Engineer: The target is a DUF306 domain-containing protein from Mycolicibacterium, possibly just one domain of it.

Target sequence: MVAAAAVFAGTATVLAGPVTADADLSGTYAVTWDLSQATALKNPEVKNERWTVTPCGAGCADVKPDKGIAGQMHLVDGRWEMTRTATLMNCNPGQPDQTTTTSIDAATLEGTQRTEVHCAGKSYEGPISLVKA

Starting nanobody, numbered sequentially along the chain: QVQLVESGGGLVQAGGSLRLSCAASGYTSSIDATGWFRQAPGKEREGVAAMYTDTGIPLYADSVKGRFTISRDKGKNTVYLQMDSLKPEDTATYYCAAIKIIRGGSYFTHWGQGTQVTVSS

Modelled complex:
């Protein structure tokens, strides 16, 4: 990544055009969640999803997957982060059945996603990546 | 439309065992979890055990951990609840449920008609 030259003033309009990384988590993404190494699962595999993402303000993005639970990502220290919960059976009243946390680098859109299944005392995690479709 | 048929309920003495079955038909491929709920007279319905379809991870209520086991057959269209070490407080109507997460994180539950389990002391 270059620079910071004084020439930047003449080309800054081109280089400093709308910043795509922080304002542009928006649109449709192909999502790969690689659970192939998740030993807590009977059938570890790579999961593929499609997320529709809509901005909700500076550093904010609403996430609507084609499967599963919607959530909201926030930009924190160069990372998009999201926590989602589900209560399908209410097996421990007053707590969600599971929590899924997602953290991805804002520049590369790669990171980690982890699910804790609270009623089962189990968790699984793996790399996640988003590629704009 | 999904249809759920429970069987295996009955009367059993405390300490005994029963195995409930839930046969599903008409399924779409989008069912996210299948499980068992129960309701005793005068009480709210409560979750007993469930299994996520894609991961196979079972969930259990604390009151049944170590005593009840949820499983499914190879075709994944029949779900079982093995109930061991039964106690009088397990007496309830047991319902099979199929749960589908729909857009936006809402969910829809299909219920069976229920099967009675009575545990005598």
């Amino acid at each position: 990544m270059v620079a910071a030259a004084a020439v930047f003033a003449g080309t800054a309009t081109v280089l400093a055009g709308p910043v795509t990384a922080d304002a542009d988590l928006s649109g449709t993404y192909a999502v790969t969640w690689d659970l192939s190494q998740a030993t807590a699962l009977k059938n570890p595999e790579v999961k593929n999803e499609r997320w529709t993402v809509t901005p909700c303000g500076a550093g904010c993005a609403d996430v609507k997957p084609d499967k599963g639970i919607a959530g909201q990502m926030h930009l924190v220290d160069g990372r998009w982060e999201m926590t989602r919960t589900a209560t399908l059976m209410n097996c421990n009243p007053g707590q969600p059945d599971q929590t899924t946390t997602t953290s991805i680098d804002a520049a590369t859109l790669e990171g980690t996603q982890r699910t804790e299944v609270h009623c089962a005392g189990k968790s699984y995690e793996g790399p996640i990546s988003l590629v704009k479709a | 439309q999904v249809q759920l048929v429970e069987s295996g309920g009955g009367l059993v003495q405390a300490g005994g065992s029963l195995r409930l079955s839930c046969a599903a038909s008409g399924y779409t491929s989008s069912i996210d979890a299948t499980g068992w709920f129960r309701q005793a007279p005068g009480k709210e319905r409560e979750g007993v055990a469930a299994m996520y379809t894609d991961t196979g991870i079972p969930l259990y209520a604390d009151s049944v951990k170590g005593r009840f086991t949820i499983s499914r057959d190879k075709g994944k269209n029949t779900v079982y609840l093995q109930m061991d070490s039964l106690k009088p407080e397990d007496t309830a109507t047991y319902y099979c449920a199929a749960i589908k997460i729909i857009r936006g994180g809402s969910y829809f539950t299909h219920w069976g008609q229920g099967t009675q389990v009575t545990v005598s002391s």

All structures and binding effects here come from computation, and none from measurement.

Engineer: What does I99T, in the nanobody's CDR3, do?

Analyst: It ranks level with the starting design, which remains the reference. I99 rests against the target's L88, while the threonine candidate has no reliably placed complex. Threonine keeps the branched shape but is smaller and more polar. Without a dependable structure, the tie is weak evidence that it can replace isoleucine.

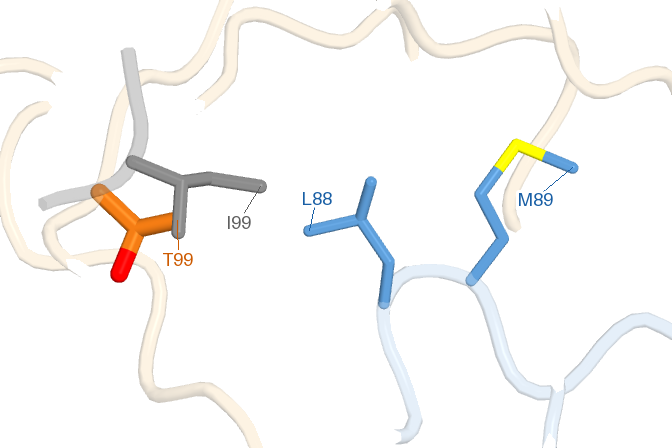
I99T beside target L88 and M89, with the old side chain gray, the new one orange and target residues blue. Dashes in these pictures mark polar contacts in a single prediction; the description keeps to bonds found in a majority of the models.

Engineer: How about I57L in CDR2 together with I101Q in CDR3?

Analyst: That pair ranks lower and is dropped. In the reference, I57 lies against the target's V117 and Y124, and I101 against its G68 and L88. The candidate's binding arrangement is too uncertain to read. Leucine moves a branch point and glutamine puts an amide in place of hydrocarbon, so either could disturb the packing.

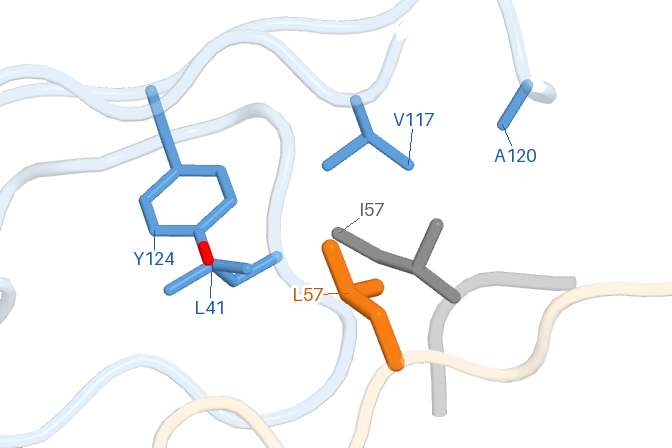
I57L with target L41, V117, A120 and Y124.

Engineer: And L59H, in CDR2?

Analyst: It is computed to be unfavorable, so leucine stays. L59 touches the target's M89 and C119, both sulfur-containing and largely nonpolar. A polar imidazole may suit those neighbors poorly, although the prediction settles on no trustworthy pose to confirm that.

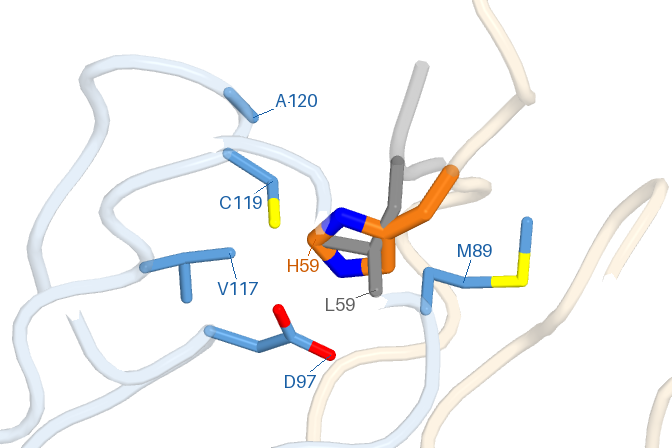
L59H with target M89, D97, V117, C119 and A120.

Engineer: What comes of Y107L, in CDR3?

Analyst: This candidate ranks higher and becomes the reference. Y107 hydrogen-bonds to the backbone of target T87 and leans on target L88, whereas the leucine has no consistent contact in this complex. The nanobody shifts: its A33 now meets target L88, its Y52 reaches target V117, and its D54 packs against target K47, while its I101 leaves target G68. I infer that removing the large ring lets the other loops seat better, which outweighs the lost hydrogen bond.

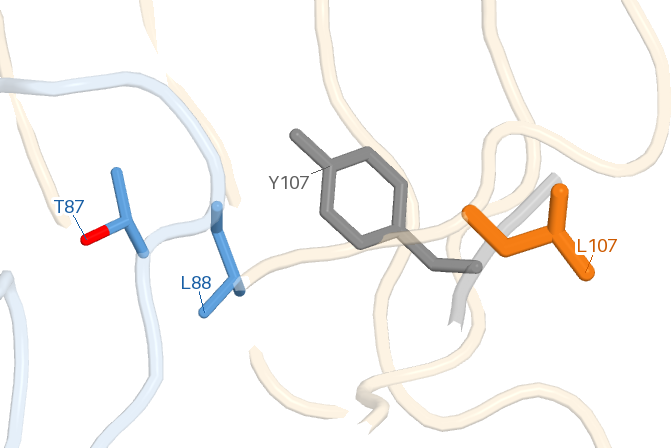
Y107L with target T87 and L88.

Engineer: How does R103F, also in CDR3, compare?

Analyst: It ranks lower, and arginine is kept. R103 sits against the target's G71, and the phenylalanine sits against the target's A70 instead. Swapping one small neighbor for another explains little. A flexible, charged side chain may be more comfortable here than a hydrophobic ring with so little to cover.

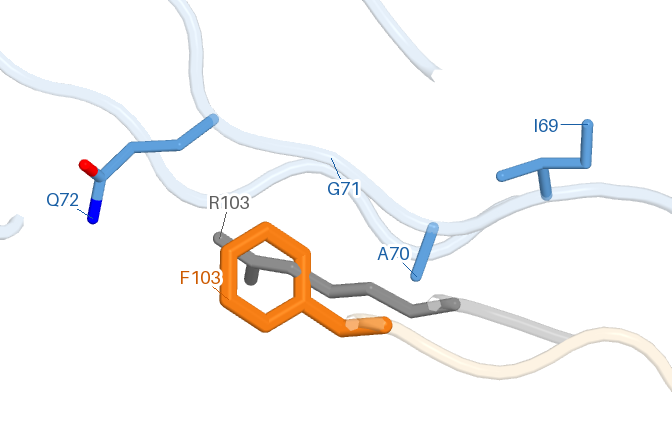
R103F with target I69, A70, G71 and Q72.

Engineer: What about G105E, in the same loop?

Analyst: The ranking is essentially unchanged, so the reference stands. G105 grazes the target's A86 and T87, and glutamate only brushes T87. Nearby, nanobody G104 and S106 gain hydrogen bonds to the backbone of target T87 and L88, respectively, and nanobody A50 meets L88. Meanwhile, the nanobody loses the packing of D54 on target K47 and of I101 on target I69. Those gains and losses may cancel.

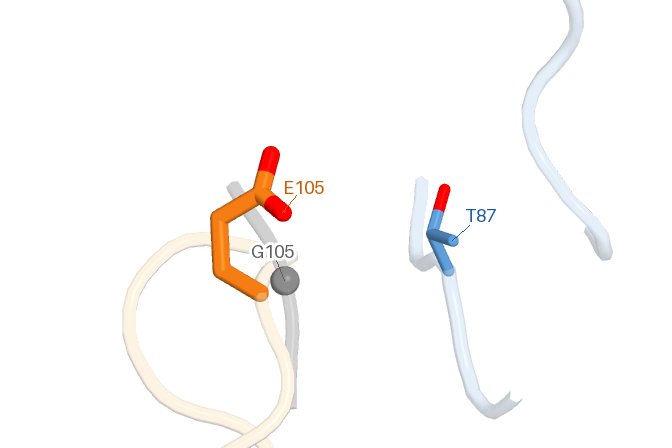
G105E with target T87.

Engineer: Suppose we take Y52F/I101V, in CDR2 and CDR3?

Analyst: The pair ranks about even with the reference and is not carried forward. Y52 contacts the target's L88, Q98 and V117 and hydrogen-bonds to Q98. Phenylalanine keeps only the packing against L88 and Q98. I101 spans the target's I69, A86 and L88, while the shorter valine reaches just I69.

Nanobody L107 picks up target L88, but D54 loses its packing and salt bridge with target K47, and S106 loses a hydrogen bond to the backbone of target T87. The contacts alone don't explain the tie, and one substitution could be masking the other.

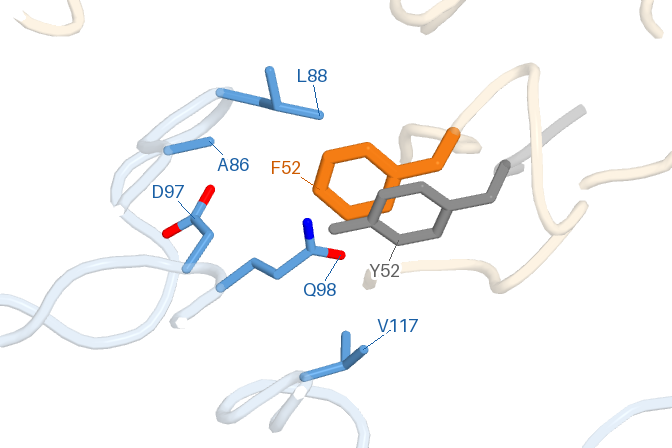
Y52F with target A86, L88, D97, Q98 and V117.

Engineer: What happens with Y52R?

Analyst: That is computed to be strongly unfavorable, and tyrosine stays. The ring's contacts with target L88, Q98 and V117 give way to a complex that cannot be placed with confidence. Arginine can donate hydrogen bonds, but its flexible, charged chain is probably a poor replacement for an aromatic face beside leucine and valine.

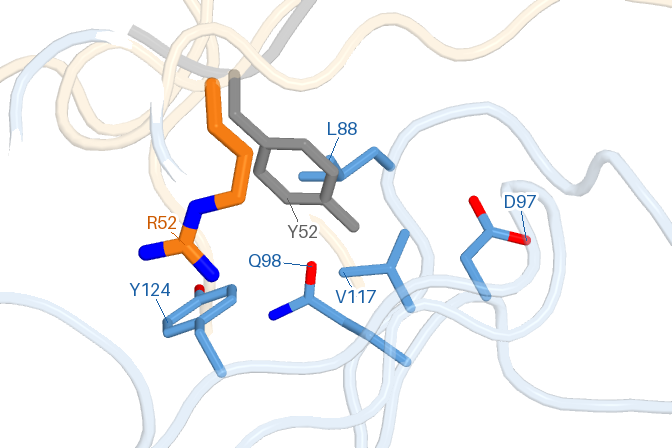
Y52R with target L88, D97, Q98, V117 and Y124.

Engineer: And I99A, back in CDR3?

Analyst: The candidate ranks far lower and is set aside. Alanine removes most of the side chain that touches target L88, and no dependable pose emerges. Since threonine tied in the starting background, this position may need some bulk or branching more than isoleucine specifically. Both replacements have uncertain structures, so that reading is tentative.

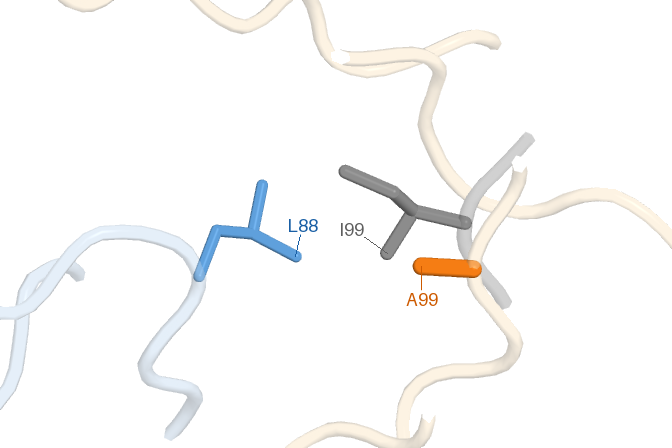
I99A with target L88.

Engineer: How does Y52K/I101K fare?

Analyst: It ranks far below the reference, which is retained. Y52 and I101 both touch target L88, with Y52 also covering target Q98 and V117, and I101 covering target I69 and A86. With two lysines, the binding mode is unresolved. Burying charge against this largely nonpolar surface would be costly, which fits the arginine result, but neither lysine can be blamed individually.

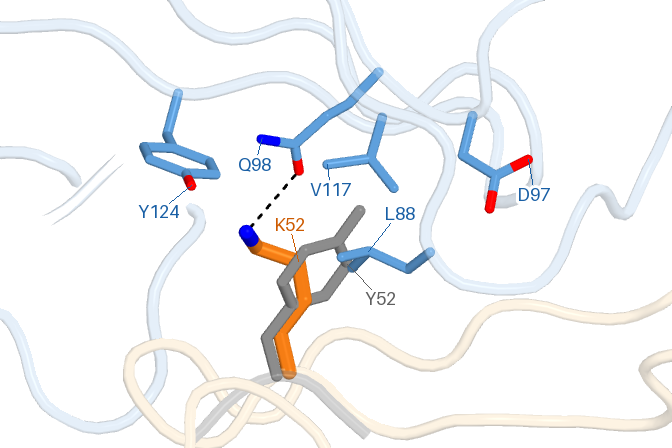
Y52K with target L88, D97, Q98, V117 and Y124.

Engineer: What about T55N in CDR2 with T109V in CDR3?

Analyst: Together they are computed to be favorable, giving a new reference that also carries Y107L. T55 lies against the target's L41 and Y124. Asparagine keeps the Y124 packing and hydrogen-bonds to both target Q98 and Y124, as suits an amide that can donate and accept. Nanobody position 109 has no persistent target contact with either residue.

Nanobody Y52 also changes partners. It gives up target V117 and its hydrogen bond to Q98, gains target A86, and hydrogen-bonds to target D97 and the L88 backbone. Framework F37 of the nanobody lets go of target M89. The asparagine's bonds are a plausible source of the gain, but an indirect effect of valine cannot be excluded.

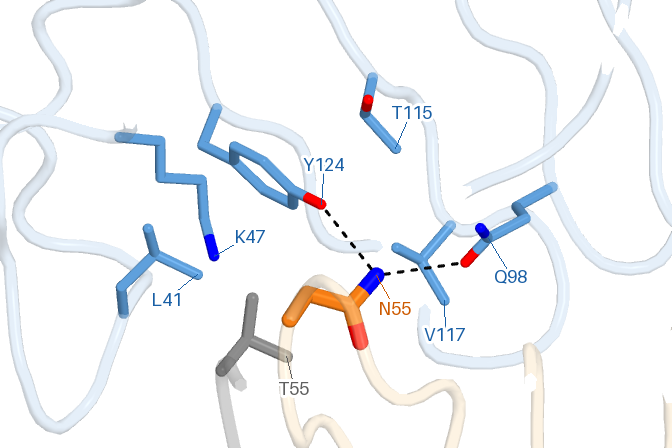
T55N with target L41, K47, Q98, T115, V117 and Y124.

Engineer: What does Y52F do alone, on this background?

Analyst: It ranks higher and is adopted as the reference. Phenylalanine preserves the ring's packing against target A86, L88, D97 and Q98, while losing the hydrogen bonds to D97 and the L88 backbone. Nanobody L59 also leaves target M89 and C119.

Those losses don't explain an improvement. Perhaps the ring does the useful work, and the hydroxyl's bonds fail to repay the cost of removing it from water. The earlier tie involved I101V and lacked T55N/T109V, so the benefit may depend on context.

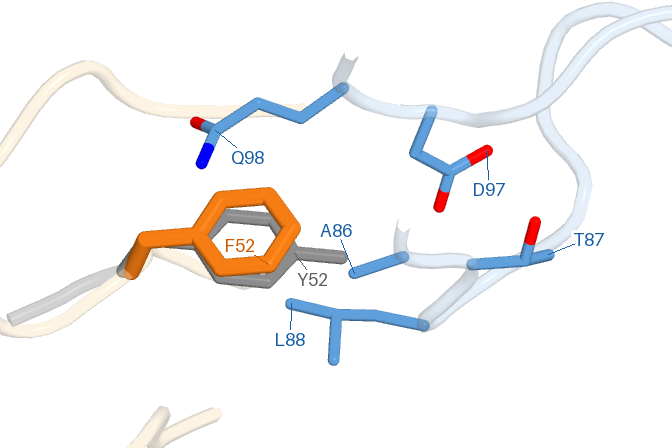
Y52F with target A86, T87, L88, D97 and Q98.

Engineer: How about F52L/L59W, both in CDR2?

Analyst: The combination is computed to be very unfavorable and is discarded. Leucine at 52 keeps target A86 and Q98 but loses target L88 and D97. L59 touches only target D97, whereas tryptophan reaches the target's L88, M89, D97, V117 and C119. Broader contact therefore doesn't guarantee a better design. The missing ring at 52 or crowding by tryptophan could be responsible, and this pair can't separate them.

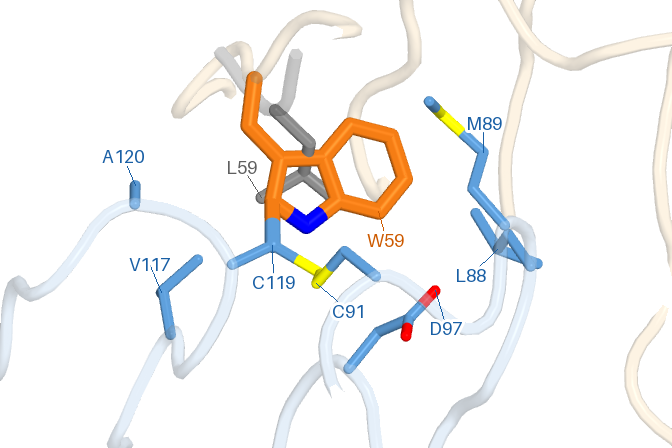
L59W with target L88, M89, C91, D97, V117, C119 and A120.

Engineer: And A33Y, in CDR1?

Analyst: It ranks much lower, so alanine is kept. Both side chains touch target L88. With tyrosine, though, nanobody F52 loses target L88 and D97, and nanobody L107 loses L88 too. The nanobody does gain contacts from F37 to target L88 and from L59 to target M89. My inference is that the large ring crowds the space around L88 and displaces better partners.

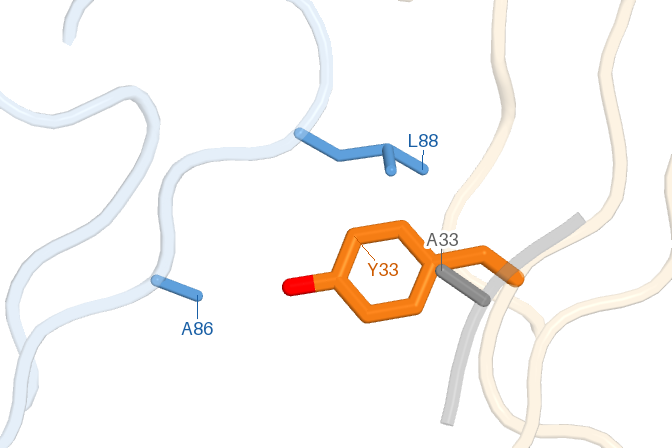
A33Y with target A86 and L88.

Engineer: What is the result of A50P/I57F, in CDR2?

Analyst: That pair ranks far lower, leaving the reference in place. A50 nestles against target L88 and M89, and I57 against target V117, K122 and Y124. The nanobody moves, and neither new residue holds a stable contact. Its L59 gains target C119, but its D54 loses a backbone hydrogen bond to target K47, and its R103 loses a salt bridge with target D62. Proline could distort the backbone, or phenylalanine could be too bulky; their effects aren't separated.

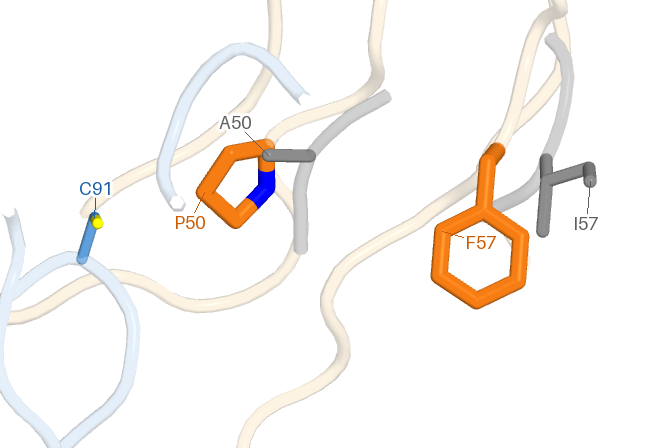
I57F and A50P with target C91, the old binder laid onto the new pose.

Engineer: Which design is best overall?

Analyst: The one carrying Y52F/T55N/Y107L/T109V. It ranks far higher than the start, and its interface is predicted with confidence.

Final sequence: QVQLVESGGGLVQAGGSLRLSCAASGYTSSIDATGWFRQAPGKEREGVAAMFTDNGIPLYADSVKGRFTISRDKGKNTVYLQMDSLKPEDTATYYCAAIKIIRGGSLFVHWGQGTQVTVSS

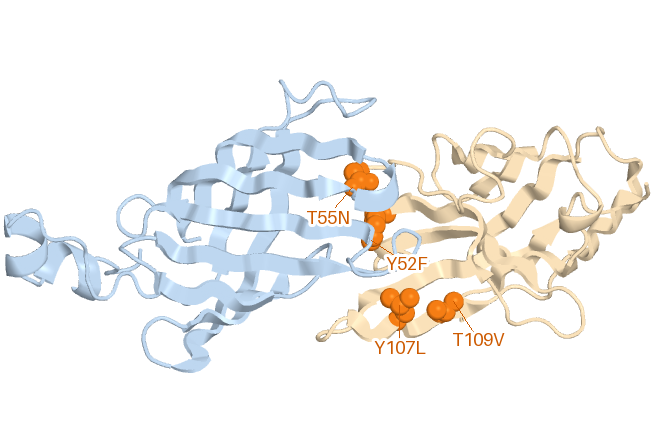
The whole final complex, with the target pale blue, the binder pale orange and side chains that differ from the start as orange spheres.

Engineer: So what does this target want from a binder?

Analyst: The predictions favor a nonpolar enclosure around target L88, built from nanobody A33, A50, F52, I99 and L107. They prefer a small side chain at 33, an aromatic ring at 52, some bulk at 99, and leucine over tyrosine at 107. Alanine at 50 fits too, though it changes only as part of a pair. Beside that core, the best design sets I57 against target V117, K122 and Y124, L59 against target D97, and I101 against target I69.

Polar groups have specific modelled partners: nanobody N55 bonds to target Q98 and Y124, D54 makes a backbone hydrogen bond with target K47, and R103 pairs with target D62. The predictions disfavor positive charge at 52, tyrosine at 33, alanine at 99, histidine at 59 and phenylalanine at 103. They also argue against adding bulk or hydrogen bonds for their own sake, since side chains appear to do best when they leave the packing around target L88 intact.